# Fitting a minibinder to a bacterial CoA-binding protein

How does a small protein grip a surface that is only partly greasy? This site on a bacterial CoA-binding protein mixes prolines, alanines and leucines with acidic side chains and exposed backbone. A binder has to cover the nonpolar parts without cutting polar groups off from water and leaving them unpaired.

Target sequence: MVDSPLPGWKNPDSAAIEAILRDTKVVAVVGLSADPDRPSFRVASFLLQQGFDIIPINPGQKEILGRTCYPDLPSVGRPIDLVDIFRKGEATPPIVSEALALGVKYIWLQEGVVSEESYALAAKAGRPIVMDRCLLKEYSRLGR

Starting binder: QQYPQYYYNYQFFFNLYADLINEAQQERQALAQQNPNRQLTPEQWRRYRRRIRRRAQAIRRAYLRFFRRRLEERRRQ

Predicted starting complex, target first:
Amino acid sequence: MVDSPLPGWKNPDSAAIEAILRDTKVVAVVGLSADPDRPSFRVASFLLQQGFDIIPINPGQKEILGRTCYPDLPSVGRPIDLVDIFRKGEATPPIVSEALALGVKYIWLQEGVVSEESYALAAKAGRPIVMDRCLLKEYSRLGR
Amino acid sequence: QQYPQYYYNYQFFFNLYADLINEAQQERQALAQQNPNRQLTPEQWRRYRRRIRRRAQAIRRAYLRFFRRRLEERRRQ
């Protein structure tokens, strides 16, 4: 019996999350803030330090963390392995749909971000999705 | 006793997004098979991205118009 905080969805187990992170090199961070005190900035900075290739996605910004910032996922000129989303859950289905249509392998919704519609879209496309989890925390846990 | 129309419209947009994703996957696979390394060329990728962006923007525009009250706050910020 699957124990889920919300009906109709379940995160991958720890082994599956480890496999996702080990297969990930290019991460697009949607909703990446330029403010160093915001979680999105801290997570993205951490991932850069770990050797991930970070692509900031934020309308109205030209550069974040010394990296070219794009207004949306389709404007990025190269393949993306994982899309990490810092947006309210109800705003995620359009973003997730773009990611899946572009062939992104993995979808990640950060802490406090849950969308059953996004979950269903990823499931239908056969792609793993993680919700309501911090990528930094999960990566740090698996480093041991 | 009529079911709220917004549930039907929710299913409608889900299906539009699901169709976009499925068709895009099929297109990527077909394009990749044209090449020896099974990967899109930079030109194929550029053309493909433009098509996805156009379709996604059209769907999102309709989506936001229909669910304006729920999503309006985000657009003001």

The 77-residue binder meets the site with two helices. Helix 1 lies against target residues including Ser97, Ala101 and Leu121, while helix 2 reaches from the region around Pro74 to Glu90. All structures and binding effects here are computed predictions, not measurements. Each variant is built from, and compared with, the best design so far, called the reference.

## R28M

Can methionine replace Arg28 of helix 1, which hydrogen-bonds to the backbone of target Ala101 and rests against Leu102?

Predicted affinity is much lower, and no reliable bound arrangement emerges. Methionine is long and flexible but cannot donate a side-chain hydrogen bond, so the lost backbone link is a likely cause.

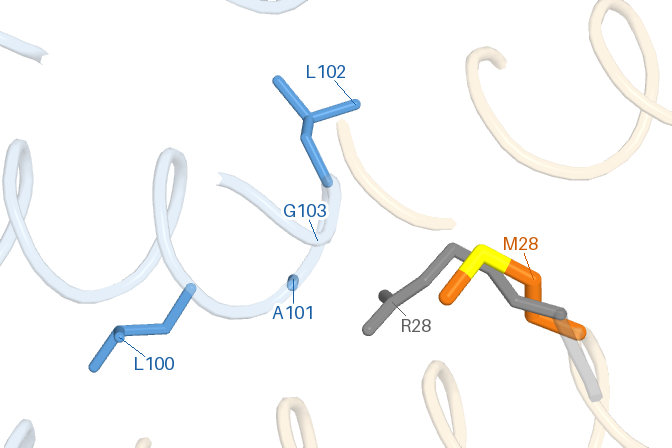
R28M near target Leu100, Ala101, Leu102 and Gly103, with the old side chain in gray, the new one in orange and target residues in blue. Here and below, any dashes link polar atoms that lie close in one sampled model; the text counts only contacts that most of the models share.

## F14I and I52W

The binder's Phe14 covers target Ala120, Leu121 and Lys124, and its Ile52 touches Ala101. What if the first shrinks to isoleucine and the second grows to tryptophan?

The modelled interface deteriorates sharply, leaving the binder's placement uncertain. Lost aromatic coverage or crowding at Ala101 could each be responsible.

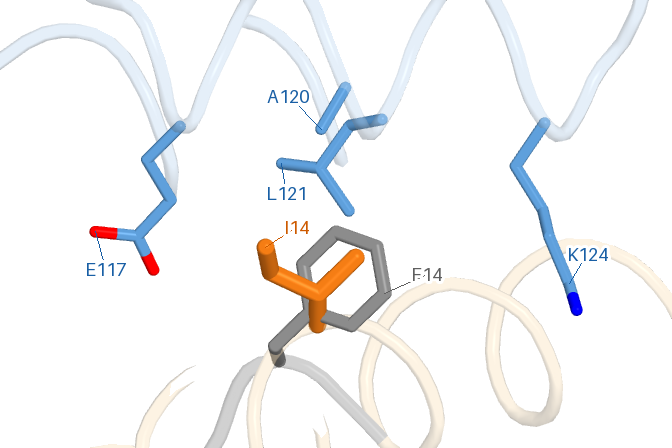
F14I beside target Glu117, Ala120, Leu121 and Lys124.

## W45F

Trp45 on helix 2 only grazes target Gly77, Arg78, Pro79 and Leu102. Does a smaller ring make a difference?

Predicted affinity is essentially unchanged, so the reference keeps tryptophan. Phe45 settles against Gly77 and Arg78, while binder Arg49 loses its hydrogen bond to the backbone of target Val76. The gain and loss may cancel.

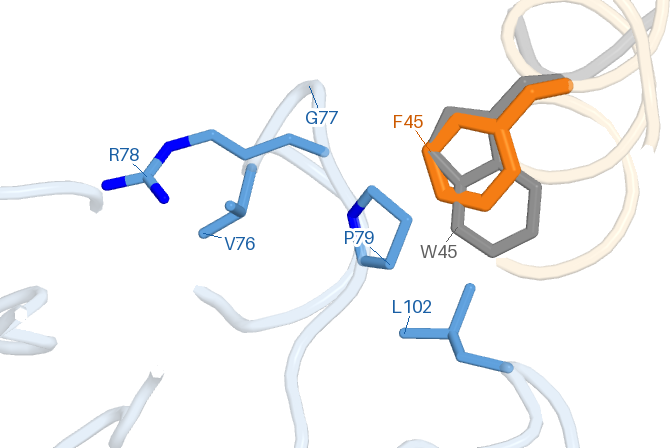
W45F with target Val76, Gly77, Arg78, Pro79 and Leu102.

## A18Y, R28S and W45Y

Binder Ala18 touches target Lys124, Arg28 bonds to the Ala101 backbone, and Trp45 brushes the Gly77 loop. How do tyrosine, serine and tyrosine fare in their places?

This variant is expected to be a much weaker binder, with no dependable docking. Serine is probably too short to make arginine's bond, though either tyrosine could also contribute.

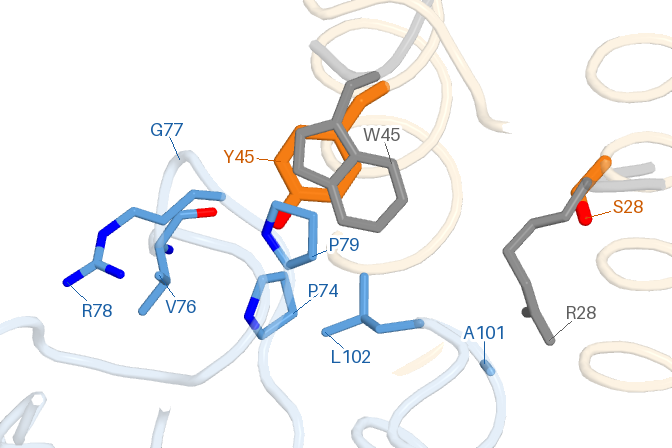
W45Y and R28S laid onto the reference pose, near target Pro74, Val76 to Pro79, Ala101 and Leu102.

## Y17F

Tyr17 on helix 1 lies against target Pro94, Ser97 and Leu121. What happens without its hydroxyl group?

Predicted affinity is much higher, and Y17F enters the reference. Phe17 keeps those contacts and adds target Pro93. Prolines and leucine offer a ring mostly hydrocarbon surface, so phenylalanine probably nestles in without the cost of stripping water from a hydroxyl.

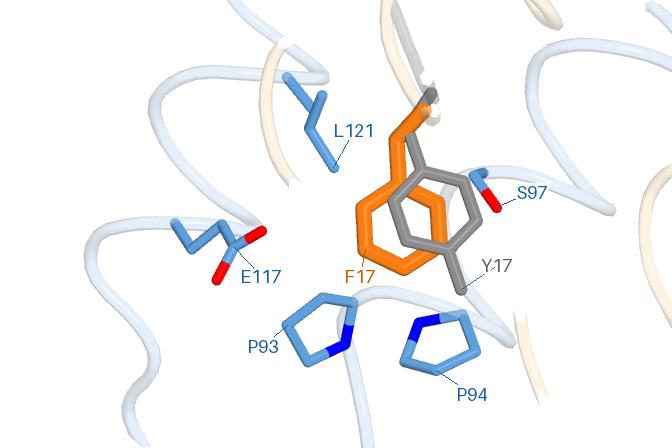
Y17F among target Pro93, Pro94, Ser97, Glu117 and Leu121.

## R28M, R49I and F67N

Binder Arg28 and Arg49 hydrogen-bond to the target backbone at Ala101 and Pro74 respectively, and Phe67 leans on target Glu90. Can the arginines turn nonpolar while the phenylalanine turns polar?

The modelled interface deteriorates severely, and the binder finds no convincing position. Neither methionine nor isoleucine can supply those bonds. R28M was already damaging alone, so the cost of the other mutations is unclear.

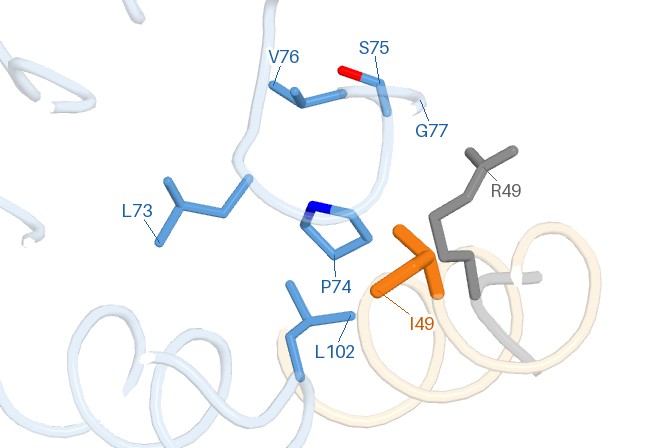
R49I laid onto the reference pose, with target Leu73 to Gly77 and Leu102.

## R53E

Arg53 on helix 2 forms a salt bridge with target Asp72 and touches Pro74. What does reversing its charge do?

The result is expected to be a far weaker binder, and its placement is unresolved. Glutamate would put a negative charge beside Asp72, plausibly turning attraction into repulsion.

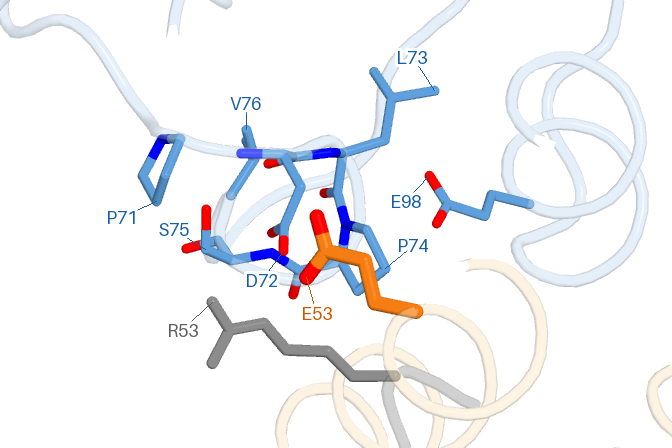
R53E laid onto the reference pose, near target Pro71 to Val76 and Glu98.

## A24E

Is there room for glutamate where Ala24 of helix 1 meets target Ala101?

Predicted affinity drops steeply. Glu24 makes no lasting contact, and the binder shifts: its Phe14 leaves target Ala120 and Leu121 for Leu100 and Ala101, and its Phe17 loses Pro93. A snug spot for a methyl group seems unable to take a longer, charged side chain.

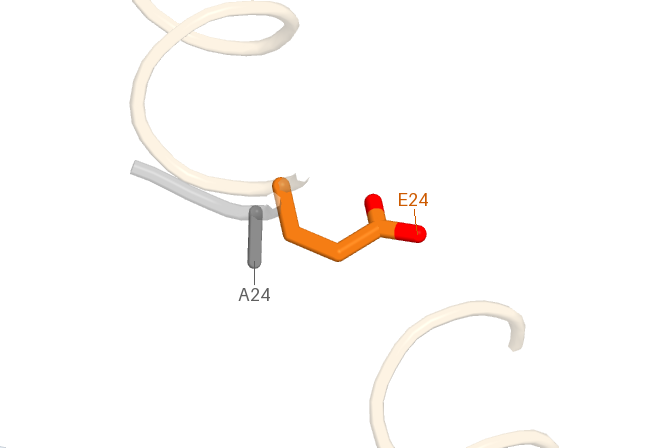
A24E with the old binder laid onto the new pose and no target residue close enough to draw.

## L20I

Leu20 on helix 1 also touches target Ala101. Does its isomer, isoleucine, serve equally well?

Predicted affinity is far lower. Ile20 gives up Ala101 and only skims target Ser97. Branching nearer the backbone may spoil the fit, but so small a contact change does not fully explain so large an effect.

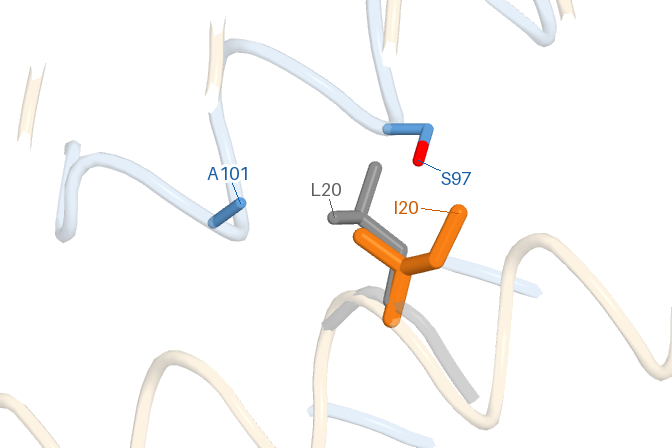
L20I next to target Ser97 and Ala101.

## I21F

Binder Ile21 sits among target Ser97, Leu100 and Leu121. How does an aromatic ring suit that space?

The modelled interface deteriorates markedly. Phe21 keeps Leu100 but otherwise turns to target Ala101, Lys124 and Ala125. The backbone of binder Phe17 gains a hydrogen bond to Ser97, while Arg49 loses its hold on target Pro74 and Val76. The added bulk may nudge the binder enough to disturb its other helix.

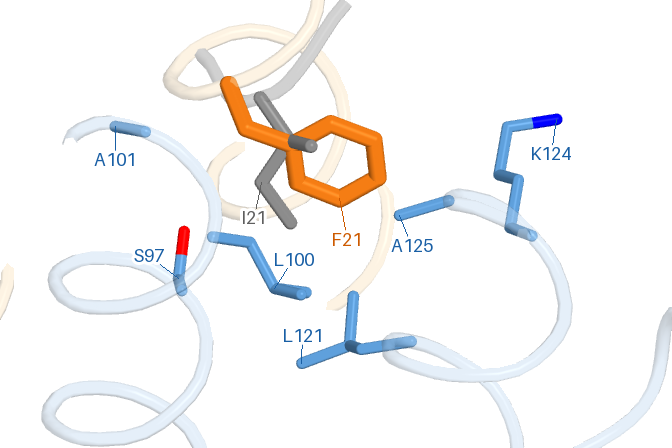
I21F amid target Ser97, Leu100, Ala101, Leu121, Lys124 and Ala125.

## I52L and R53W

On helix 2, Ile52 contacts target Ala101 and Leu102, and Arg53 pairs with Asp72. Can leucine and tryptophan take over?

This variant is expected to bind much more weakly. Leu52 adds target Pro74 and Trp53 hydrogen-bonds to Asp72, but the salt bridge disappears, as do binder Arg49's bond to Pro74 and Leu20's contact with Ala101. Together with R53E, this suggests that positive charge matters at 53, although I52L is not tested alone.

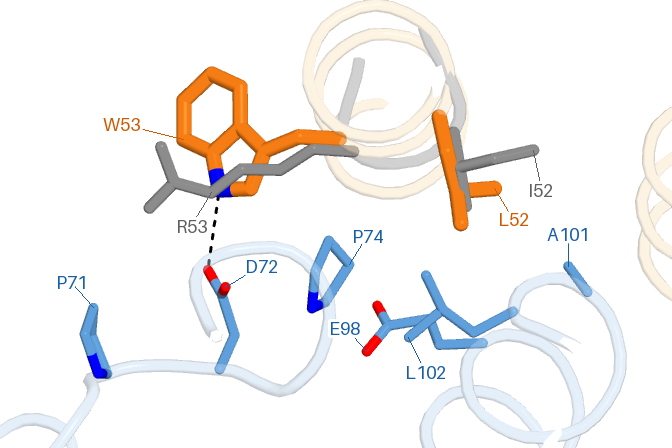
R53W and I52L with target Pro71, Asp72, Pro74, Glu98, Ala101 and Leu102.

## F14D and N15D

Binder Phe14 spans target Ala120, Leu121 and Lys124, whereas Asn15 has no consistent partner. What if both become aspartate?

Predicted affinity falls a long way. Asp14 touches only target Glu117, Asp15 stays unengaged, and binder Ala18 and Arg49 lose Lys124 and Val76 respectively. Uncovering the nonpolar patch while bringing negative charge near a glutamate is a plausible explanation.

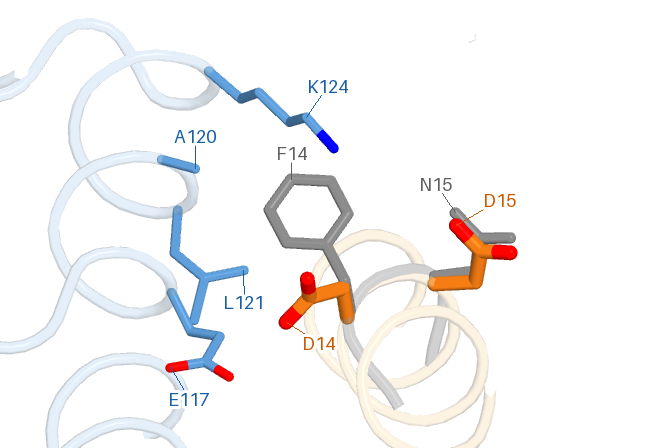
F14D and N15D near target Glu117, Ala120, Leu121 and Lys124.

## F17K

Could lysine fill the place of binder Phe17, against target Pro93, Pro94, Ser97 and Leu121?

The modelled interface deteriorates greatly, with no trustworthy bound structure. Burying a charge here is probably costly. The order of phenylalanine over both tyrosine and lysine fits a preference for a wholly nonpolar side chain.

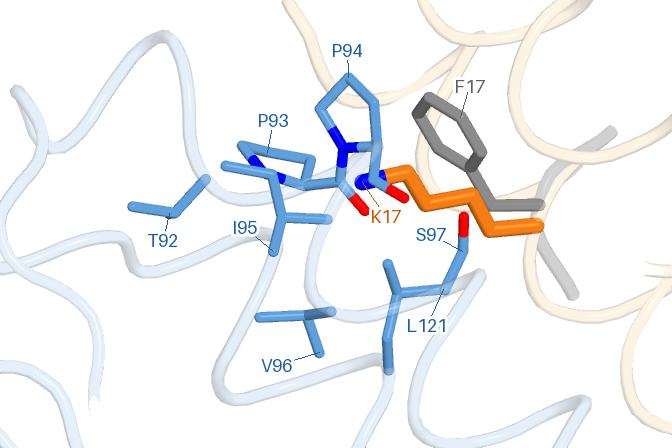
F17K laid onto the reference pose, beside target Thr92 to Ser97 and Leu121.

## Y6E

Tyr6 lies in a binder loop with no persistent target contact. Does glutamate there matter?

Predicted affinity stays about level, and the mutation is not kept. Glu6 finds no partner either, so its charge presumably remains in water.

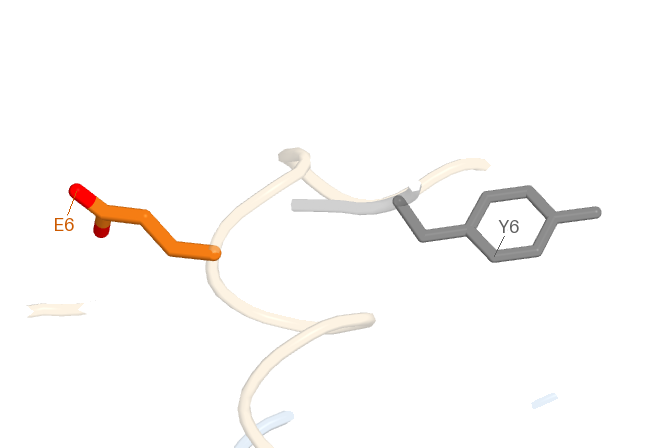
Y6E with the old binder laid onto the new pose and no target residue within drawing range.

## F14W, A56G and F67V

Binder Phe14 covers the target's Leu121 patch, Ala56 touches Glu98, and Phe67 meets Glu90. What comes of enlarging the first and trimming the other two?

A much weaker binder is expected. The pose moves, Trp14 contacts target Glu117 and Ala120, and Gly56 and Val67 lose touch with the target. Binder Tyr10, Leu20 and Arg49 also shed contacts. Glycine may loosen helix 2 as well, but the blame cannot be assigned to one mutation.

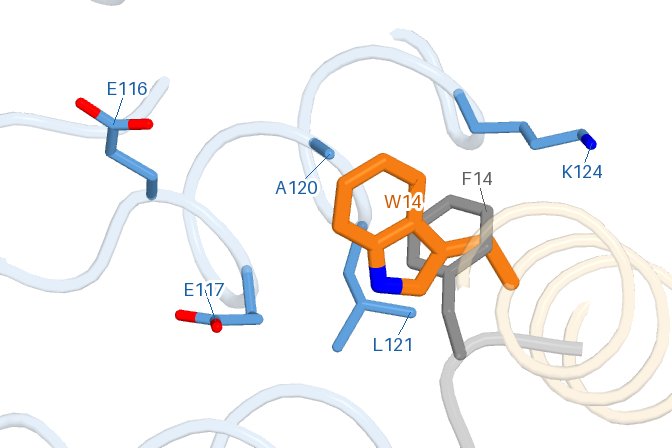
F14W against target Glu116, Glu117, Ala120, Leu121 and Lys124.

## A56M and F67L

With binder Ala56 against target Glu98 and Phe67 against Glu90, how do methionine and leucine compare?

The modelled interface improves, and both mutations join the reference. Met56 reaches across target Pro94, Ser97 and Glu98, and Leu67 retains Glu90, although binder Leu20 loses Ala101. Methionine's flexible chain probably fills space that alanine leaves open, but its effect is not separated from leucine's.

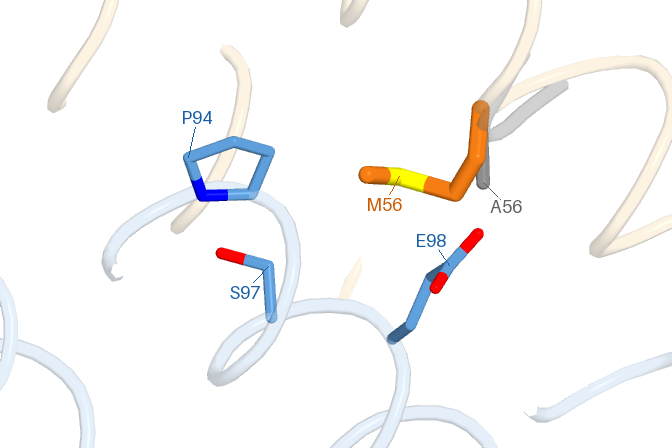
A56M alongside target Pro94, Ser97 and Glu98.

## R60N and Y63L

On helix 2, Arg60 touches target Pro94 and forms a salt bridge with Glu98. Nearby, Tyr63 covers Pro93 and Pro94 and hydrogen-bonds to the Glu90 backbone. Will asparagine and leucine do instead?

Predicted affinity is far lower, and the complex has no well-defined arrangement. Asparagine lacks the charge and leucine lacks the ring and hydroxyl, so either loss, or both, could be decisive.

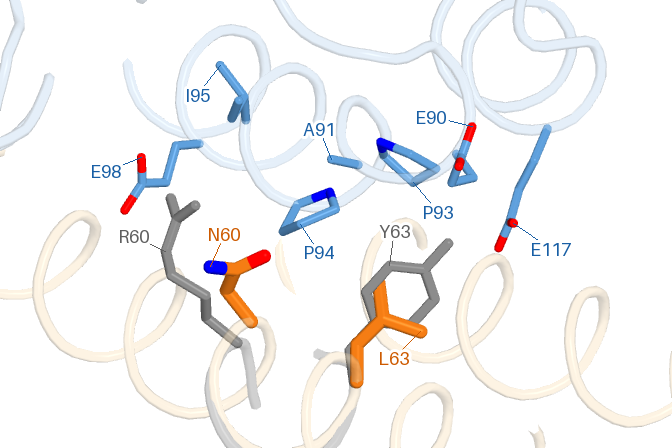
Y63L and R60N laid onto the reference pose, with target Glu90, Ala91, Pro93, Pro94, Ile95, Glu98 and Glu117.

## F12M, Y48F and A58P

Tyr48 on helix 2 hydrogen-bonds to the backbone of target Ala101, while Phe12 on helix 1 and Ala58 on helix 2 make no regular target contact. What follows from changing all three?

The variant is expected to be a stronger binder and becomes the reference. Phe48 trades the hydrogen bond for contact with target Leu102, which binder Arg28 and Arg49 now touch too. Better burial of that leucine may explain the gain. Met12 and Pro58 stay off the interface and their share is unknown, with proline in particular tending to strain a helix.

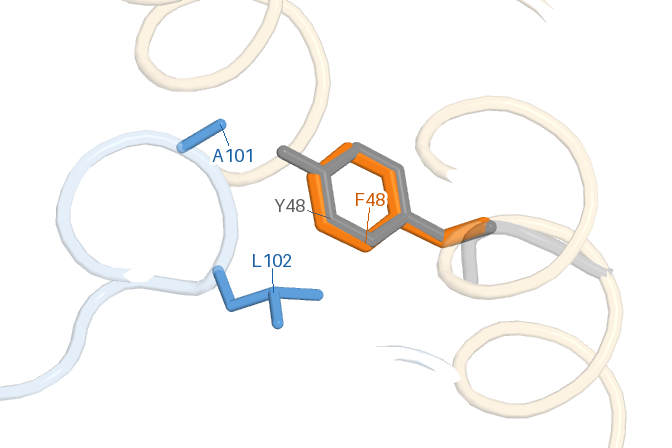
Y48F beside target Ala101 and Leu102.

## The resulting design

The best design carries F12M, Y17F, Y48F, A56M, A58P and F67L. Its interface is modelled with confidence, and its predicted affinity is much higher than that of the starting binder.

Final sequence: QQYPQYYYNYQMFFNLFADLINEAQQERQALAQQNPNRQLTPEQWRRFRRRIRRRMQPIRRAYLRFLRRRLEERRRQ

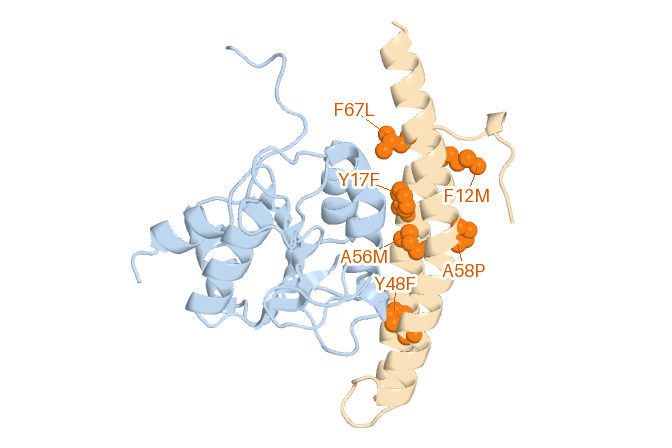
The whole final complex, with the target in pale blue, the binder in pale orange and side chains that differ from the start as orange spheres.

## What this target wants from a binder

Along helix 1, the predictions favor nonpolar side chains of closely matched size. The clearest case is Phe17, against target Pro93, Pro94 and Leu121. Binder Phe14 covers the patch around Ala120, Ile21 fits beside Leu100, and little Ala24 faces Ala101. Position 20 favors leucine over isoleucine.

On helix 2, the favored design places Phe48 and Ile52 on target Leu102, Met56 across Pro94, Ser97 and Glu98, and Tyr63 and Leu67 by Glu90, though the evidence for these comes from combined mutations.

The predictions also favor arginines for the target's polar groups. Single mutations support Arg28 at the Ala101 backbone and Arg53 at Asp72. Support is less direct for Arg49 at the Pro74 backbone and Arg60 at Glu98.

The changes to avoid, on this computed evidence, are charges on the nonpolar face of helix 1, an aromatic ring at 21, and replacements that remove those arginines' hydrogen bonds or salt bridges.